Engineer: The target is a histidine phosphotransferase from Chlorobiales, possibly just one domain of it: MRIAQDMKKITVHVDAELQDIVPLFLENRRADVAKLTHAVQNGMLTEVYSIAHNLAGTGAGYGFEEISLIGRAMCDALKMNYLDALPPLISRLQTYLDAVEVVYRPSE

The starting binder is a nanobody: DVQLQESGGGLVQAGGSLRLSCAASGSVDGFVLMGWWRQAPGKEREFVARIYDNGLTKLADSVKGRFTISIDSAENTLALQMNRLKPEDTAVYYCFAKDENRYWGQGTQVTVSS

Predicted complex (target, then binder):
């Protein structure tokens, strides 16, 4: 049973020139949650690293610094062989993606 | 710090073509988008074209079908191919790139004579 009335939203202000691509970017990140979950469950650590590296490298440039922070934490966990950190980080990503609400601002 | 340098501007007759290039001091692969803006004398700067890191492009309505934007990762350059040029395309053309920050080039003059 989920807590429906605790609908926290995270407003992210994104430059308007990214408007054409941000919905696709976020949809791909939502697909990444499922891929990461599957990869961790099956010990597919090369795939986990590939996805995490992409999160780290691209999130902030699209305006989603939290995505980059999560990706870096996953990469660090893999480098340290601290695999128990991966499921909480995947959950953090899912929660963020469920909460994010994008507002576009004019570029200057 | 990232620096952008345009080249390829010049004088051309209406109906002609030009190809602009923009060299980046950093890797073009590190930007979420690159693009071109232009400014004619006495007018506000206006959007021309952009390309996202996934290869999708957007062009201003005034240049659709005439201009093509591309990235050459091997040469580490952004290009704008301008065909069927009109006097109205006369402007200073600025290269633009974005990561977390925004970067502008110094501009290159394009003059289209009738």

Where do they meet?

Analyst: On a mostly helical patch of the target, where acidic Asp15, Glu17 and Asp20 accompany a more hydrophobic surface of Leu18, Ile21, Ala60, Gly61 and Tyr62. All structures and binding effects here are computed, not measured. Numbering is sequential along each chain, with no antibody scheme.

Engineer: Each mutant is compared with the incumbent, the best design so far. What about valine 32 to asparagine in CDR1? The valine rests on the target's Gly61 and Tyr62.

Analyst: It scores far below the starting design, with no reliable binding pose. A polar amide probably suits this snug, hydrophobic spot poorly.

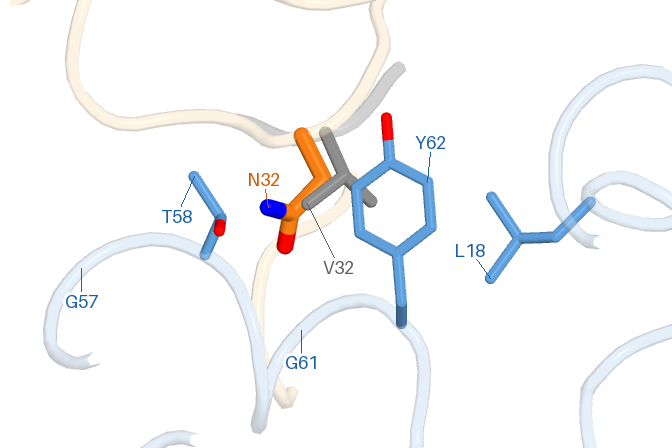
Valine 32 to asparagine near Gly61 and Tyr62, with the old side chain gray, the new one orange and target residues blue. Throughout, dashed lines are the polar contacts of just the one model drawn; the description keeps to bonds found in a majority of the models.

Engineer: And asparagine 54 to glycine in CDR2? The asparagine only grazes the target's Ile21 and Leu24.

Analyst: Predicted affinity is about the same, so the incumbent stays. Glycine makes no consistent contact, suggesting the asparagine contributes little.

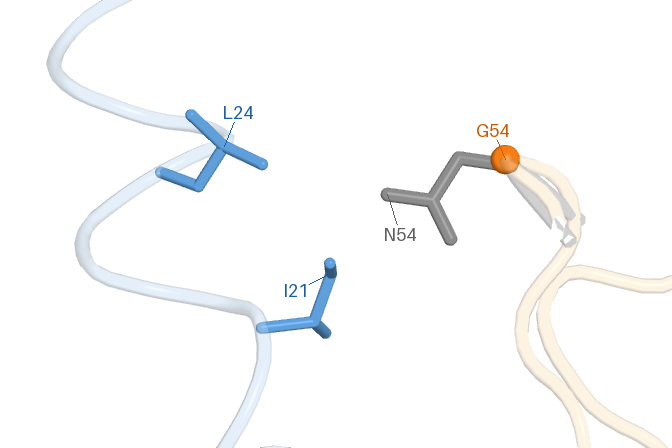
Asparagine 54 to glycine, with the target's Ile21 and Leu24.

Engineer: In CDR3, Arg102 forms salt bridges with the target's Asp15 and Glu17 and touches Ser107. What does arginine 102 to phenylalanine do?

Analyst: Predicted affinity is far lower, and the docking becomes uncertain. A neutral ring cannot form salt bridges, which likely leaves those carboxylates short of a partner.

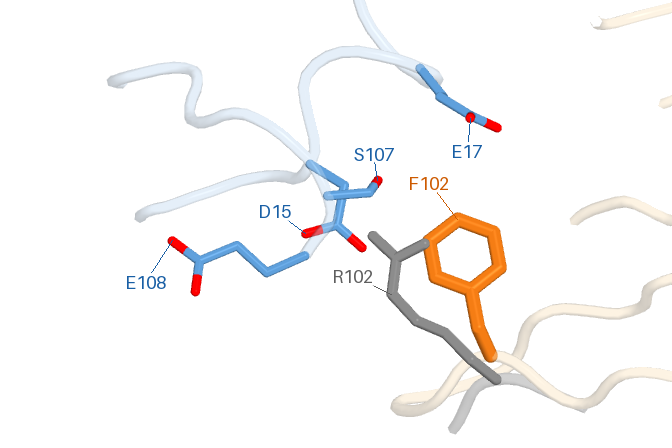
Arginine 102 to phenylalanine, with the target's Asp15, Glu17 and Ser107.

Engineer: How about tyrosine 52 to methionine in CDR2? The tyrosine lies against the target's Leu18, Asp20 and Ile21, hydrogen bonding to Asp20 and the Glu17 backbone.

Analyst: That mutant scores below the incumbent and has no dependable pose. Methionine offers hydrophobic bulk but no hydrogen bond donor, which may be the problem.

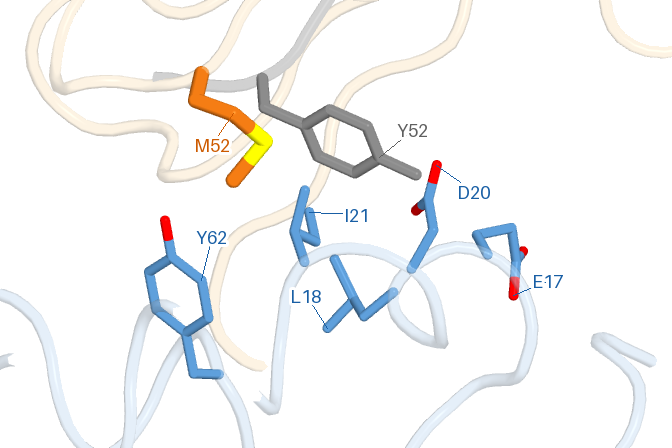
Tyrosine 52 to methionine among the target's Glu17, Leu18, Asp20, Ile21 and Tyr62.

Engineer: With those same contacts at stake, what about tyrosine 52 to aspartate?

Analyst: It scores far below, again without a trustworthy pose. Its negative charge is plausibly repelled by the target's Glu17 and Asp20.

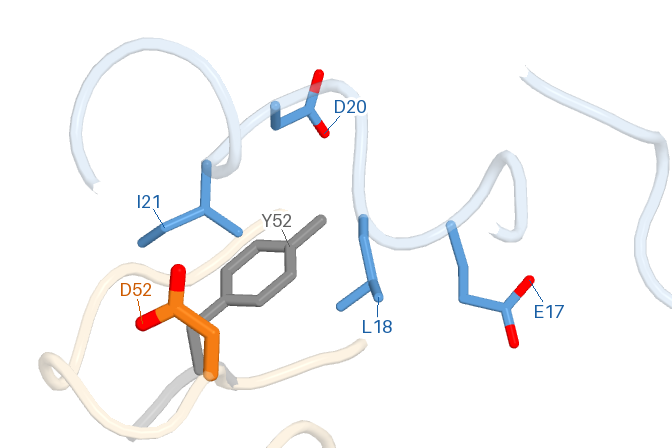
Tyrosine 52 to aspartate, laid onto the earlier design's pose, with the target's Glu17, Leu18, Asp20 and Ile21.

Engineer: Take arginine 50 to lysine, also in CDR2. The arginine touches the target's Glu17 and makes a salt bridge with Asp20.

Analyst: Predicted affinity is higher, and this becomes the incumbent. Lysine keeps the salt bridge and adds a hydrogen bond to the Glu17 backbone, while the binder's Phe96 now meets Glu17. The smaller charged tip seems to fit more closely.

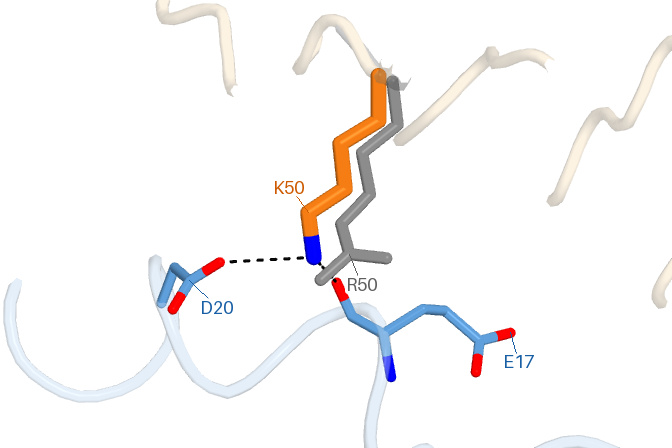
Arginine 50 to lysine, with the target's Glu17 and Asp20.

Engineer: With Lys50 in place, Tyr52 still bonds to the target's Glu17 backbone and touches Leu18, Asp20 and Ile21. How does tyrosine 52 to isoleucine fare?

Analyst: It scores below the incumbent. Only the Ile21 contact survives. As with methionine, hydrophobic packing without a hydrogen bond appears insufficient.

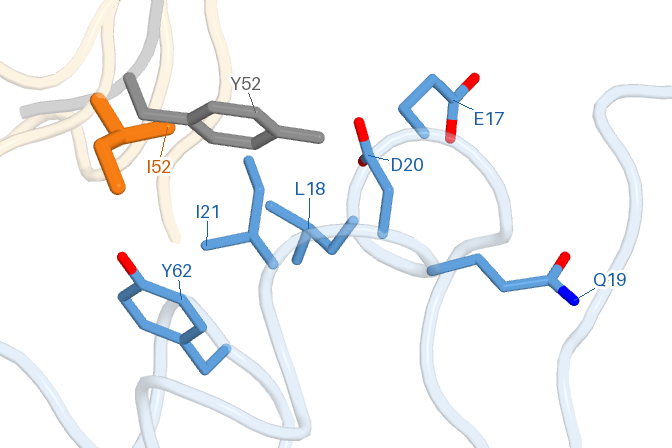
Tyrosine 52 to isoleucine near the target's Glu17, Leu18, Asp20 and Ile21.

Engineer: What about leucine 33 to isoleucine in CDR1, where the leucine sits against the target's Glu17 and Leu18?

Analyst: The mutation lowers predicted affinity. Isoleucine touches the same residues, so the contacts don't explain it. Branching nearer the backbone may fit less comfortably.

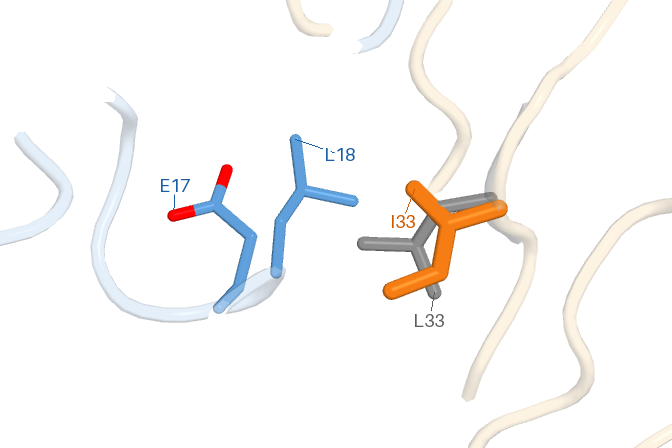
Leucine 33 to isoleucine, with the target's Glu17 and Leu18.

Engineer: And asparagine 54 to serine, at that light contact with the target's Ile21 and Leu24?

Analyst: It scores about level with the incumbent, which stays. Serine just brushes Ile21. Small neutral residues look interchangeable here.

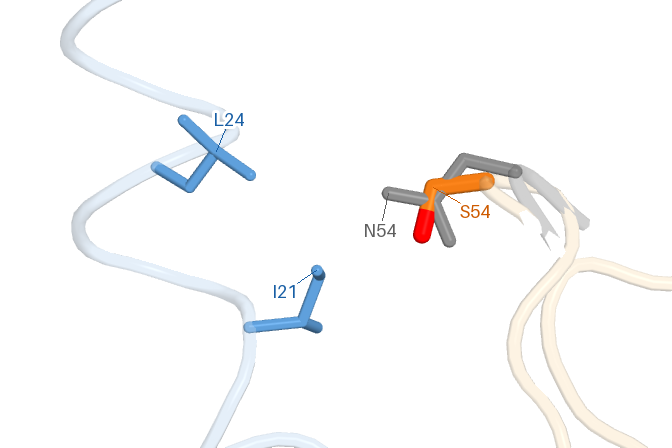
Asparagine 54 to serine, with the target's Ile21 and Leu24.

Engineer: Val32 still rests on the target's Gly61 and Tyr62. What happens with valine 32 to leucine?

Analyst: Predicted affinity is far lower, and no convincing pose emerges. Since asparagine also scores far below valine, shape probably matters beyond polarity. Both extend farther, and the space against the target's glycine may be too shallow.

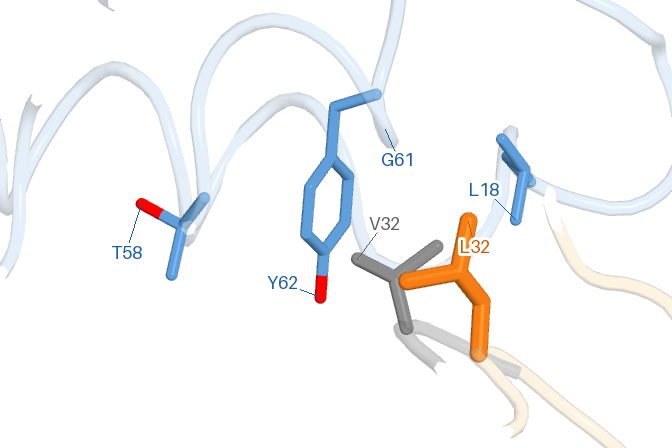
Valine 32 to leucine, with the target's Leu18, Thr58, Gly61 and Tyr62.

Engineer: Consider lysine 98 to leucine in CDR3. The lysine lies along the target's Asp15 and Leu18, forming a salt bridge with Asp15.

Analyst: This one scores far below the incumbent, its placement unresolved. Leucine might mimic lysine's hydrocarbon stem, but it lacks the charge. As at position 102, this acidic region seems to need a positive partner.

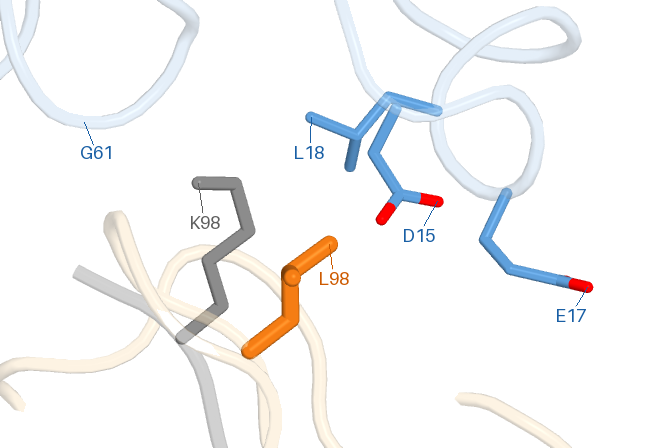
Lysine 98 to leucine near the target's Asp15, Glu17 and Leu18.

Engineer: What about lysine 58 to arginine in CDR2? In the incumbent, the lysine touches the target's Asp20 but has lost its original salt bridge.

Analyst: It scores above the incumbent and replaces it, with Lys50 retained. Arginine forms a salt bridge with Asp20, perhaps through its longer reach. Position 50 prefers the opposite swap, so geometry appears to decide between these basic residues.

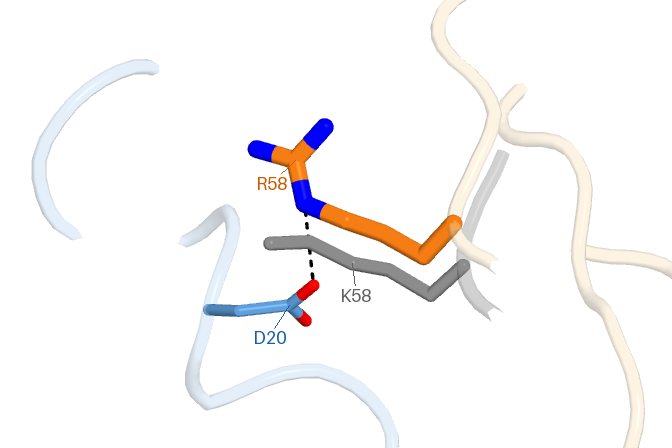
Lysine 58 to arginine, with the target's Asp20.

Engineer: How does asparagine 54 to arginine do? The binder's asparagine still only skims the target's Ile21 and Leu24.

Analyst: Predicted affinity is lower. The arginine hydrogen bonds to the target's own Asn54 but comes close to the target's Arg29. Repulsion likely outweighs the new bond, a cost that glycine and serine avoid.

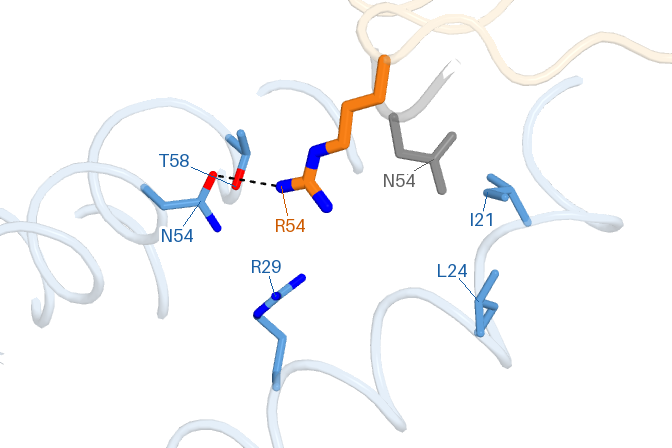
Asparagine 54 to arginine, with the target's Ile21, Leu24, Arg29 and Asn54.

Engineer: And tyrosine 52 to asparagine? Here the tyrosine bonds to the target's Asp20 and Glu17 backbone, and contacts Leu18 and Ile21.

Analyst: The mutant scores above the incumbent and takes over, keeping Lys50 and Arg58. Asparagine gives up tyrosine's hydrogen bonds but makes one to the target's Tyr62 and still touches Ile21, which the binder's Lys50 now reaches too. The position seems to favor a neutral hydrogen bond donor, which methionine, isoleucine and aspartate all lack, though those mutants have different backgrounds.

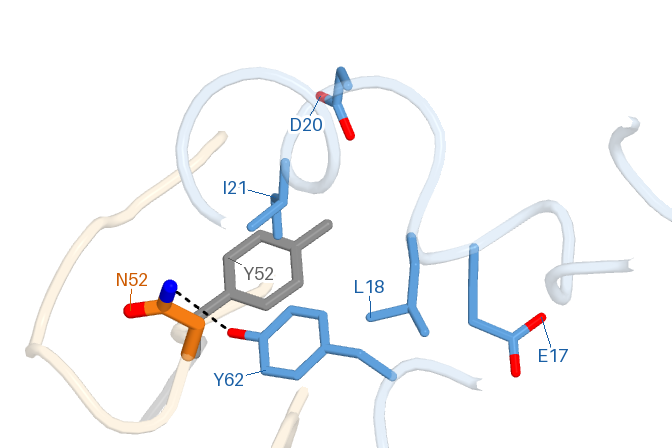
Tyrosine 52 to asparagine among the target's Glu17, Leu18, Asp20, Ile21 and Tyr62.

Engineer: In CDR3, Glu100 leans on the target's Ala60. What does glutamate 100 to histidine do?

Analyst: It scores below the incumbent. Histidine makes only glancing contact with Ala60 and Gly61, so the ring may settle less well than the flexible glutamate.

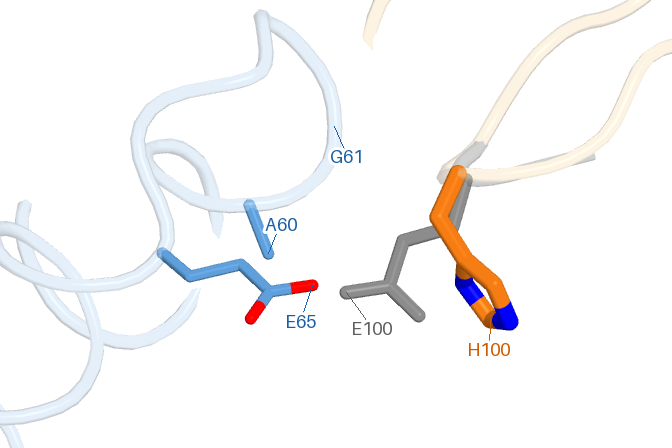
Glutamate 100 to histidine, with the target's Ala60, Gly61 and Glu65.

Engineer: What about leucine 56 to valine in CDR2? The leucine packs against the target's Ile21.

Analyst: Predicted affinity is lower. Valine touches Leu24 instead, and is probably too short to cover Ile21.

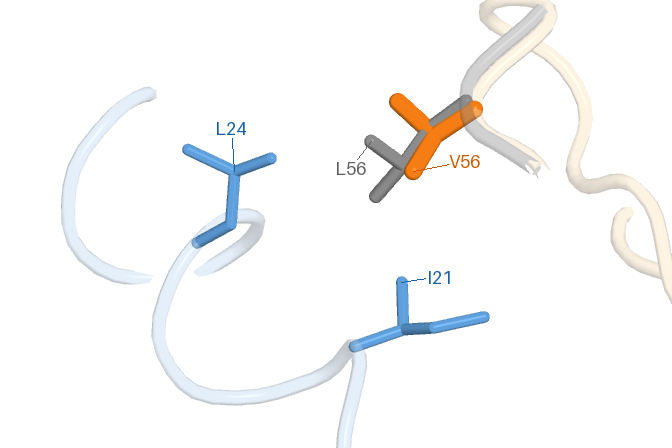
Leucine 56 to valine, with the target's Ile21 and Leu24.

Engineer: Which design is best overall?

Analyst: The one carrying arginine 50 to lysine, tyrosine 52 to asparagine and lysine 58 to arginine, all in CDR2. It scores far above the start, and its interface is predicted with confidence.

Its sequence is: DVQLQESGGGLVQAGGSLRLSCAASGSVDGFVLMGWWRQAPGKEREFVAKINDNGLTRLADSVKGRFTISIDSAENTLALQMNRLKPEDTAVYYCFAKDENRYWGQGTQVTVSS

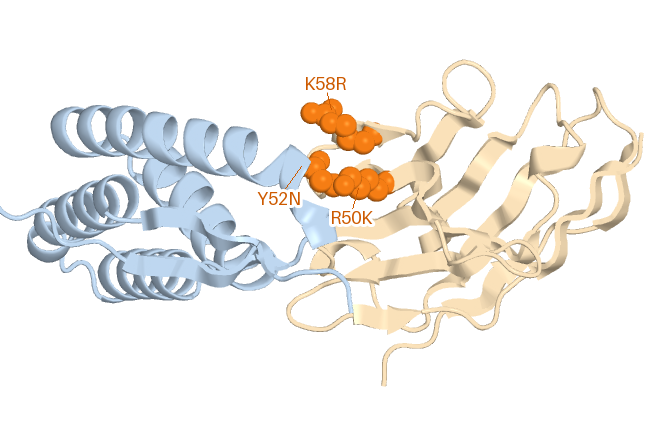
The whole final complex, with the target pale blue, the binder pale orange and side chains that differ from the start as orange spheres.

Engineer: So what does this target want from a binder?

Analyst: The predictions favor positive charges placed precisely against its acids: Lys98 and Arg102 at the target's Asp15, Arg102 also at Glu17, and Lys50 and Arg58 at Asp20.

They also favor closely fitted hydrophobic side chains: the binder's Val32 on Gly61 and Tyr62, Leu33 on Glu17 and Leu18, and Leu56 on Ile21. Even conservative swaps at these positions lower predicted affinity.

Position 52 does best with a neutral hydrogen bond donor, here asparagine bonding to the target's Tyr62, as the binder's Asp53 also does. Position 100 prefers glutamate to histidine, and position 54 tolerates small neutral residues.

The changes to avoid are removing the charge at binder position 98 or 102, lengthening the side chain at 32, putting an acidic or purely hydrophobic residue at 52, and bringing a positive charge at 54 near the target's Arg29.